How can a small helical protein grip a site that mixes greasy side chains with charged ones? Nonpolar groups favor being covered, whereas burying a charge is costly unless a partner replaces the surrounding water. The target, a DUF4136 domain-containing protein from a Rhodothermaceae bacterium, presents this problem to a 71-residue minibinder. The structures and outcomes here are computed rather than measured, so real binding may differ.

Target sequence: MKHLFCFLPLLLAGCVSTQNIPVEDRARTYDLDYDTVFDATVQMLAEQGFAITDAEKEEGIINTDYRAEDRIFSFISGPTRRKISALVSNAPDGTQILLNFDLQEFVDQSPGGGDGIYRSQALTPRVARRYYREFFDALEDYLPAE

Starting binder: SEEEEEEEDLRAFKAEAARIYEENKDKVKDEGFREKLLGFLVVIQLLEDPDDADFLVDLMRRHVERHLALQ

Each round mutates the baseline, the best design so far. The binder residues discussed are numbered 70 or lower, and the target residues 71 or higher.

## Round 1: Positions 52 and 56

Q: Asp52 and Leu56, in the binder's third helix, both lie against target Phe73. Are Asp52→Asn and Leu56→Tyr predicted to improve binding?

A: No, they make predicted binding worse. The variant cannot be placed reliably on the target. Tyrosine may crowd Phe73, but the pairing leaves the cause open.

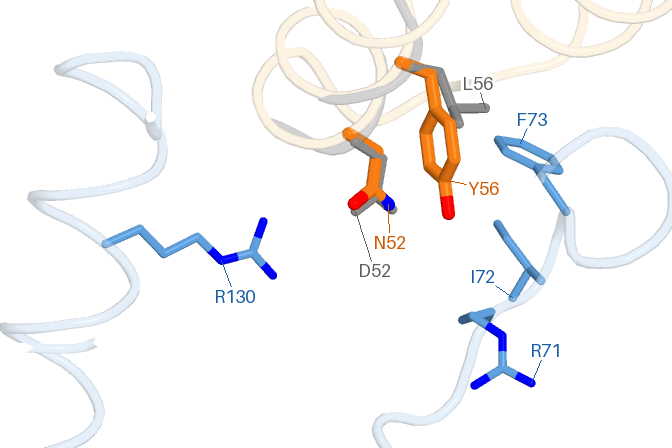
Leu56→Tyr and Asp52→Asn near target Phe73 and Arg130, with old side chains gray, new ones orange and target residues blue. Here and below, any dashes link polar atoms that lie close in one sampled model; the description keeps to bonds found in a majority of the models.

## Round 2: Positions 9 and 50

Q: Asp9, in helix 1, forms a salt bridge with target Arg126, which Pro50 grazes from the start of helix 3. What affinity change is expected from Asp9→Trp and Pro50→Tyr?

A: A decrease, with no dependable bound structure. Losing the charge pair or proline's backbone rigidity could be responsible.

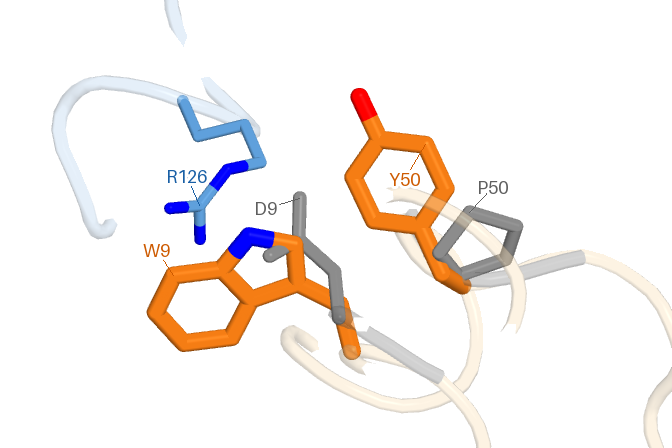
Asp9→Trp and Pro50→Tyr beside target Arg126.

## Round 3: Positions 52 and 55

Q: Asp52 touches target Phe73, while Phe55, also in helix 3, meets Arg71, Phe73 and Val127. Might Asp52→Asn with Phe55→Leu be expected to bind more poorly?

A: No; binding should be similar. Asn52 stays against Phe73, and Leu55 only brushes Arg71, Val127 and Tyr131. Since Asn52 is tolerated here, Tyr56 becomes the likelier problem in round 1.

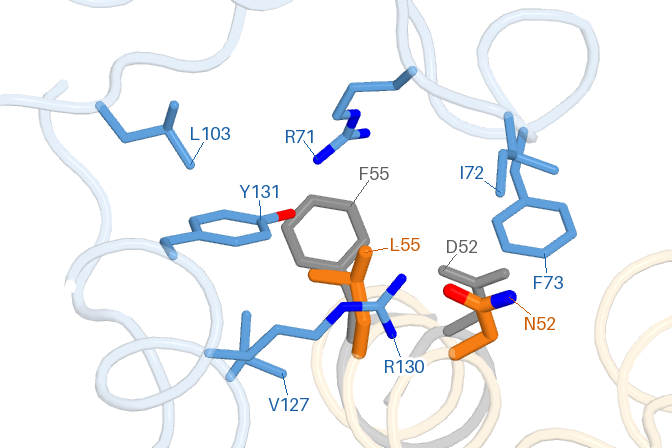
Phe55→Leu and Asp52→Asn among target Arg71, Phe73, Val127 and Tyr131.

## Round 4: Positions 1 and 58

Q: Ser1, at the binder's tip, has no lasting target contact, and Asp58 in helix 3 rests on target Thr124. Do Ser1→Asn and Asp58→Asn improve predicted binding?

A: No, they are roughly neutral. Asn1 remains free and Asn58 loosens against Thr124, suggesting that the charge at 58 contributes little.

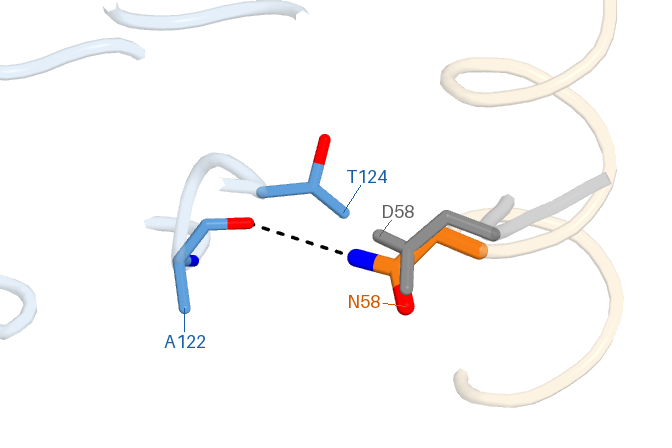
Asp58→Asn near target Ala122 and Thr124.

## Round 5: Positions 36 and 59

Q: Lys36 in helix 2 skims target Ile76, and Leu59 in helix 3 sits against Ser77. How is affinity expected to respond to Lys36→Phe and Leu59→His?

A: It should fall. The binder's placement becomes uncertain, so there are no contacts to interpret. Either rigid ring might fit poorly where a more flexible chain sat.

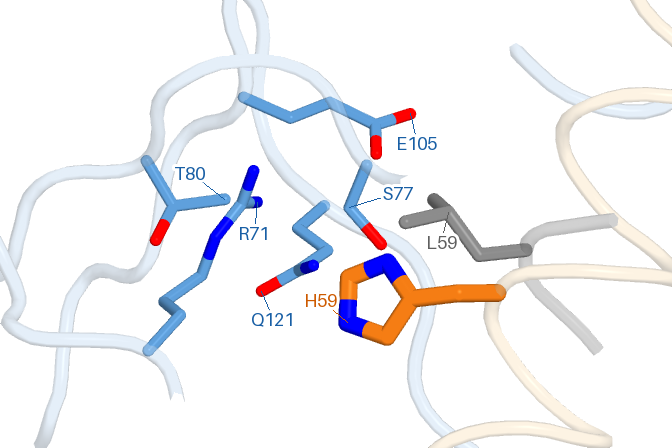
Leu59→His near target Ser77, Thr80 and Glu105.

## Round 6: Positions 51 and 70

Q: In helix 3, Asp51 forms salt bridges with target Arg126 and Arg130, while Leu70 covers the loop from Gln109 to Pro111. Might Asp51→Glu with Leu70→Ser bind more poorly in the prediction?

A: Yes, poorer binding is expected, and no clear binding mode emerges. Glutamate's extra length may misplace the charge, or serine may cover too little of the loop.

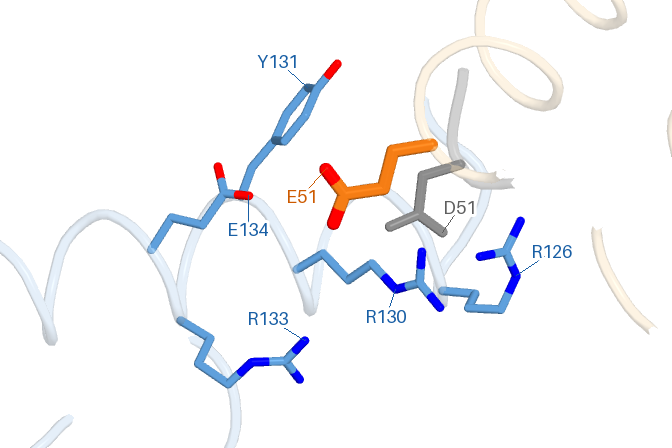
Asp51→Glu near target Arg126 and Arg130.

## Round 7: Positions 51 and 59

Q: Asp51 pairs with target Arg126 and Arg130, and Leu59 contacts Ser77. Are Asp51→Ser and Leu59→Val predicted to strengthen binding?

A: No, the effect is about neutral. Ser51 loses the salt bridges but still touches Arg130, and Val59 remains on Ser77. Those bridges may be dispensable, or new contacts, such as binder Val43 and Leu56 with target Ile76, may compensate.

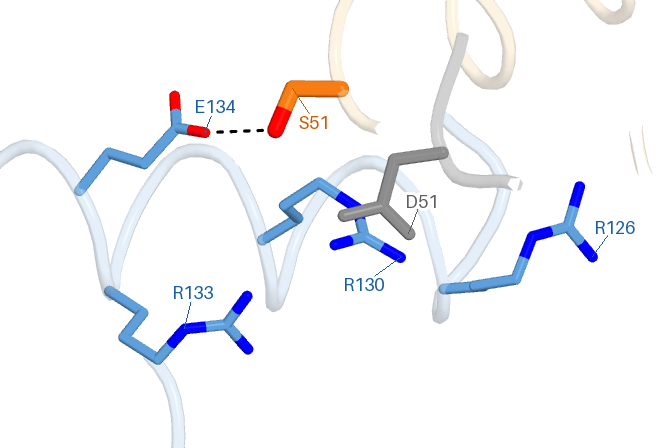
Asp51→Ser near target Arg126 and Arg130.

## Round 8: Positions 49 and 55

Q: Asp49, in the loop before helix 3, makes a salt bridge with target Arg130; Phe55 contacts Arg71, Phe73 and Val127. What is the expected affinity change for Asp49→Gln with Phe55→Ala?

A: A decrease, and the modelled arrangement is unreliable. Alanine may leave a hollow that leucine partly filled in round 3, though the lost charge could also matter.

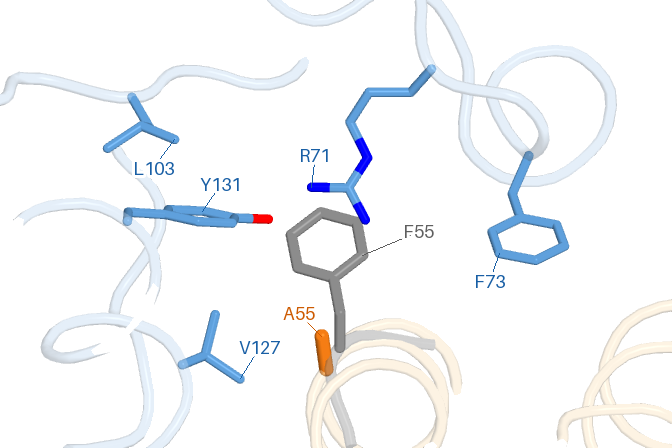
Phe55→Ala among target Arg71, Phe73 and Val127.

## Round 9: Positions 52 and 66

Q: Asp52 adjoins target Phe73, and Arg66, late in helix 3, leans on Val107. Should Asp52→Glu with Arg66→Tyr be expected to bind more weakly?

A: No; predicted binding is much the same. Glu52 lightly contacts Phe73 and Arg130, while Tyr66 meets Val107 and Arg119. The ring plausibly replaces the nonpolar stretch of arginine's side chain.

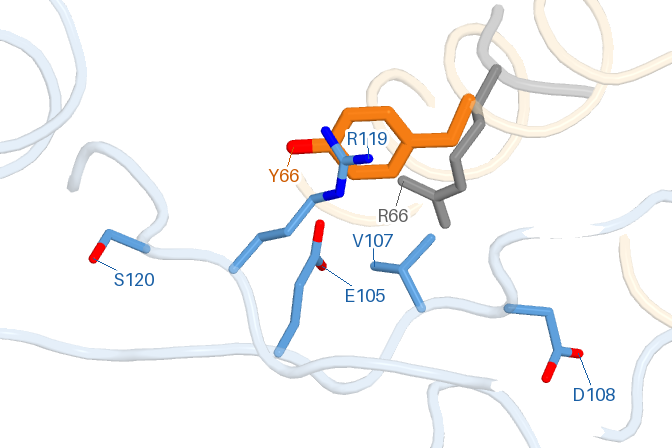
Arg66→Tyr near target Val107 and Arg119.

## Round 10: Positions 9 and 50

Q: Asp9 is salt-bridged to target Arg126, which Pro50 brushes. Do Asp9→Glu and Pro50→Asp improve modelled binding?

A: No, modelled binding worsens, without a trustworthy placement. Extra negative charge near an arginine is apparently not enough. Aspartate's shorter reach or proline's shape may matter more.

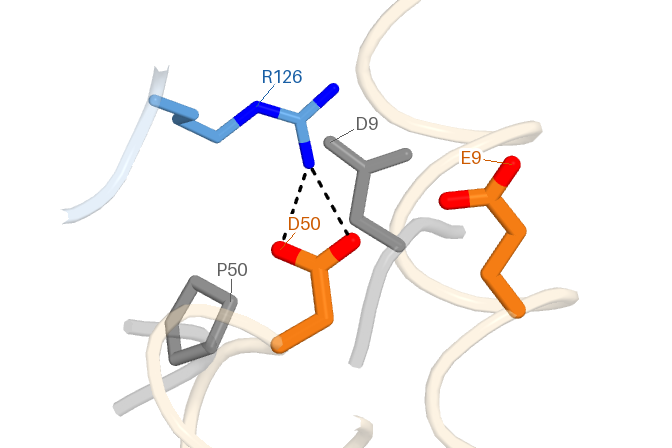
Pro50→Asp and Asp9→Glu beside target Arg126.

## Round 11: Positions 50 and 70

Q: Pro50 sits at the edge of target Arg126, and Leu70 lies along Gln109, Ser110 and Pro111. What should Pro50→Lys and Leu70→Val do to predicted affinity?

A: They should lower it. How the variant binds is unresolved. Lysine could repel Arg126, although losing proline itself would also fit rounds 2 and 10. Valine may be too short for the loop.

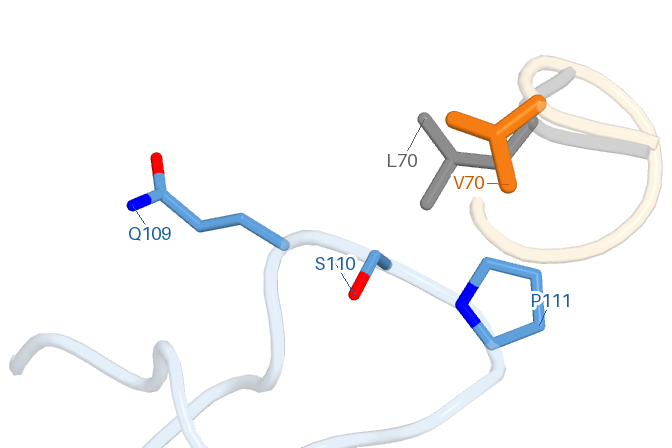
Leu70→Val beside target Gln109, Ser110 and Pro111, with the variant overlaid on the baseline's pose.

## Round 12: Positions 28 and 56

Q: Val28, in a binder loop, makes no consistent target contact, whereas Leu56 presses on target Phe73. Might Val28→Ile with Leu56→Arg be expected to bind less well?

A: Yes, weaker binding is predicted, with no convincing complex. Arg56 is the likelier cause, since it puts a long, charged chain at a nonpolar contact.

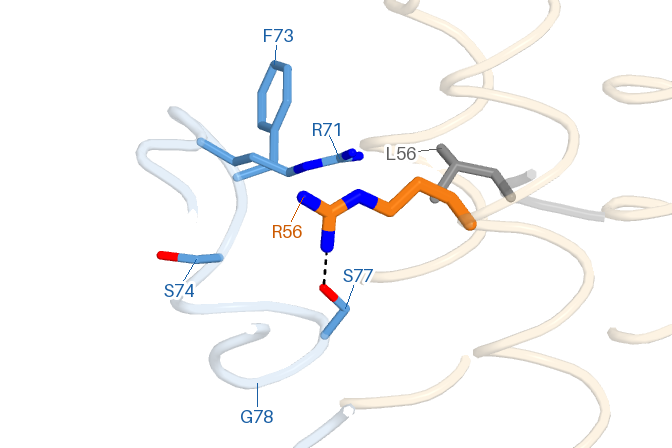
Leu56→Arg near target Arg71, Phe73 and Ser77.

## Round 13: Positions 52 and 59

Q: Asp52 lies against target Phe73, and Leu59 against Ser77. Are Asp52→Tyr and Leu59→Ser predicted to improve binding?

A: Yes, by a large margin, and both mutations enter the baseline. Tyr52 contacts Phe73 and Arg130, while Ser59 hydrogen-bonds to Glu105. Elsewhere, binder Glu6 gains a salt bridge with Arg126 and Val43 reaches Phe73, though Phe55 leaves that ring.

Tyrosine offers a broad face to both an aromatic ring and an arginine, which asparagine and glutamate cannot match. Serine may suit its polar surroundings without histidine's bulk. Neither mutation is tested alone, so the credit remains shared.

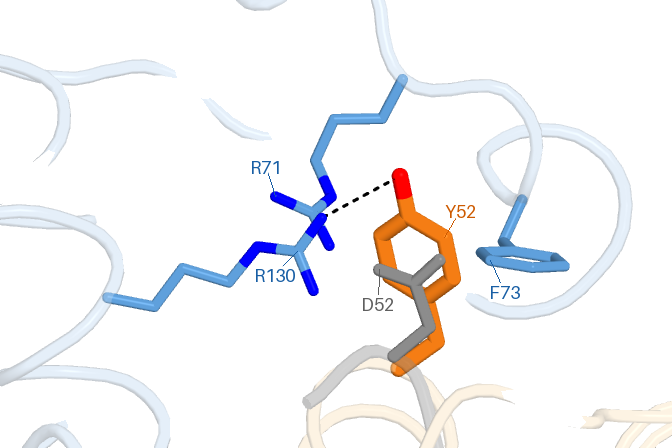
Asp52→Tyr near target Arg71, Phe73 and Arg130.

## Round 14: Positions 36 and 66

Q: Lys36 now rests on target Ile76. Arg66 contacts Val107 and hydrogen-bonds to the Asp108 backbone, close to the like-charged Arg119. What affinity change is expected from Lys36→Ile and Arg66→Ser?

A: A large decrease. Both new residues make only glancing contacts, and the Glu6–Arg126 bridge and Tyr52–Arg130 contact disappear. Given the tolerated tyrosine in round 9, position 66 may need a large side chain, but Ile36 could contribute too.

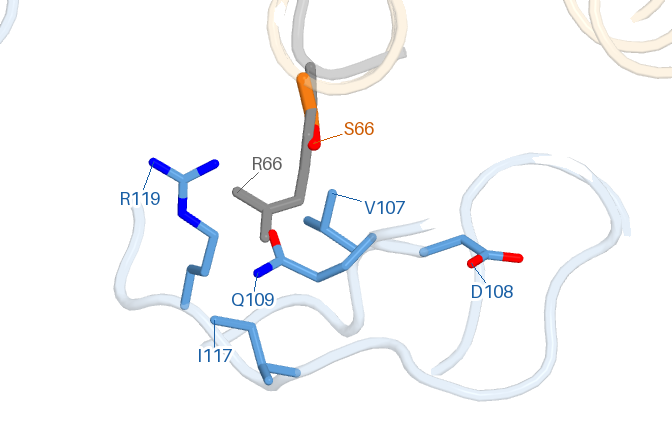
Arg66→Ser near target Val107, Asp108 and Arg119.

## Round 15: Positions 6 and 56

Q: Glu6 in helix 1 pairs with target Arg126, and Leu56 contacts Phe73. Might Glu6→Phe with Leu56→Ala be predicted to bind more poorly?

A: Yes, much poorer binding is expected. Phe6 finds no steady partner. Ala56 still touches Phe73, but binder Leu47 and Tyr52 lose it as Phe55 regains it. Leucine may help organize this cluster, although the missing salt bridge is another explanation.

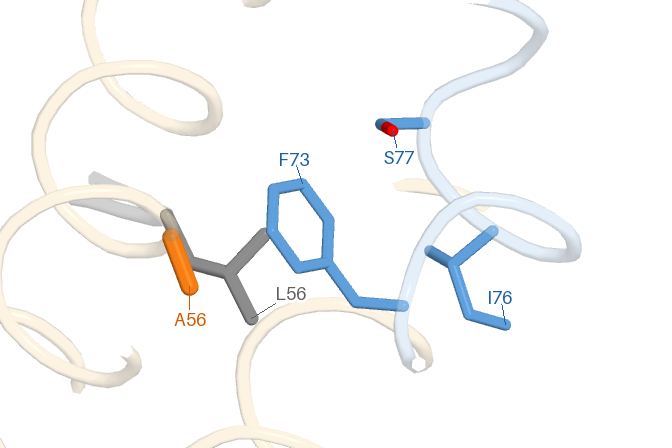
Leu56→Ala near target Phe73, Ile76 and Ser77.

## Round 16: Positions 40 and 50

Q: Phe40 in helix 2 covers target Ile76 and Ser77, and Pro50 now sits against Arg126. Do Phe40→Leu and Pro50→Ile improve predicted binding?

A: No, they make it far worse, leaving the binder's position in doubt. Leucine may cover less than the ring does. Every replacement of Pro50 also accompanies a loss, hinting at a structural role, though never in isolation.

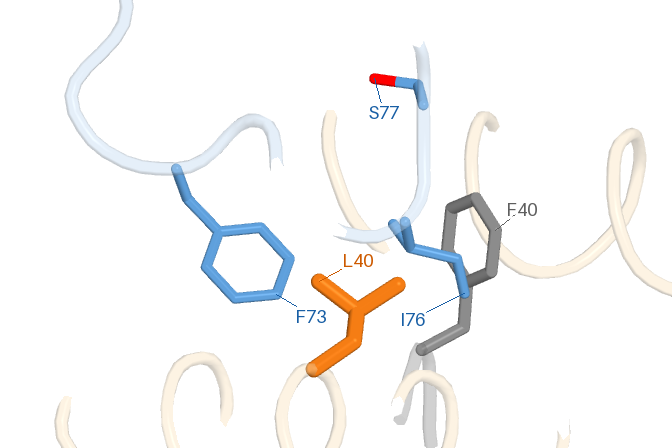
Phe40→Leu near target Phe73, Ile76 and Ser77.

## Round 17: Positions 55 and 70

Q: Phe55 contacts target Arg71 and Val127, while Leu70 covers Gln109 to Pro111. What is the expected affinity change for Phe55→Tyr with Leu70→Gln?

A: An increase, and both mutations join the baseline. Tyr55 keeps Val127 and hydrogen-bonds to Gln121, while Gln70 skims Asp108 to Pro111. Binder Arg66 gains a salt bridge with Glu105, but the Ser59–Glu105 and Arg62–Gln121 hydrogen bonds and the Pro50–Arg126 contact are lost.

Tyrosine plausibly helps by adding a polar partner while preserving the ring. Glutamine may retain reach that serine and valine lack. Their separate contributions are unknown.

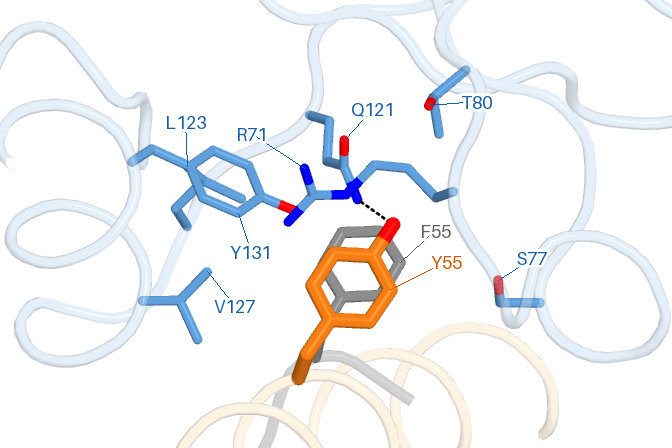
Phe55→Tyr near target Arg71, Gln121 and Val127.

## Round 18: Positions 9 and 56

Q: Asp9 lies against target Arg126 in a salt bridge, and Leu56 touches Phe73. Might Asp9→Asn with Leu56→Ala be expected to bind more weakly?

A: Yes, far weaker binding is predicted, with no reliable placement. Asparagine keeps aspartate's size but drops its charge, which probably hurts. However, Ala56 also appears in round 15 and could explain both losses.

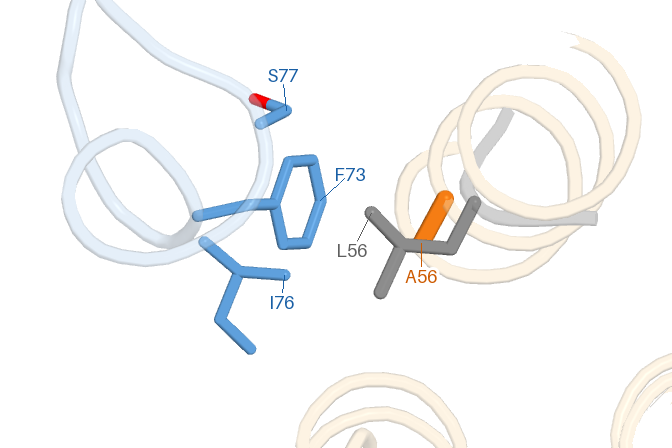
Leu56→Ala beside target Phe73, Ile76 and Ser77.

## What this target wants

The best design comes from round 17 and carries Asp52→Tyr, Phe55→Tyr, Leu59→Ser and Leu70→Gln. It is predicted to bind far better than the starting binder, with a confidently modelled interface.

Final binder: SEEEEEEEDLRAFKAEAARIYEENKDKVKDEGFREKLLGFLVVIQLLEDPDYADYLVDSMRRHVERHLAQQ

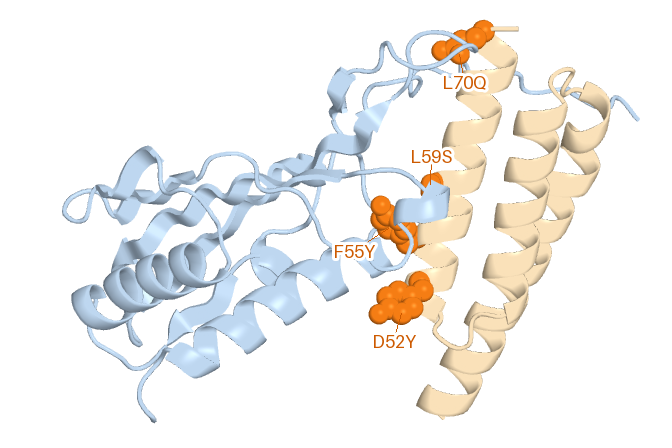
The whole final complex, with the target pale blue, the binder pale orange and the side chains that differ from the start as orange spheres.

The predictions favor nonpolar cover for target Phe73, Phe75 and Ile76, supplied by binder Phe40, Val43, Leu47 and Leu56, with Lys36 alongside. They favor tyrosine at 52, where the final design touches Phe73 and hydrogen-bonds to Arg130, and at 55, spanning Val127 and Gln121.

Around this core, they favor short acidic side chains facing the target's arginines: Asp9 for Arg126, Asp49 for Arg130 and, less strictly, Asp51 for both. Further along helix 3, the favored combination has a small residue at 59, a large one at 66 and glutamine at 70, with binder Arg62 and Arg66 pairing with target Glu105.

The predictions argue against replacing Asp9, Pro50 or Leu56, and against shrinking Phe40 or trimming positions 55 and 66 to very small side chains. Because every mutation comes with a partner, these preferences remain inferences, best supported where different pairings agree.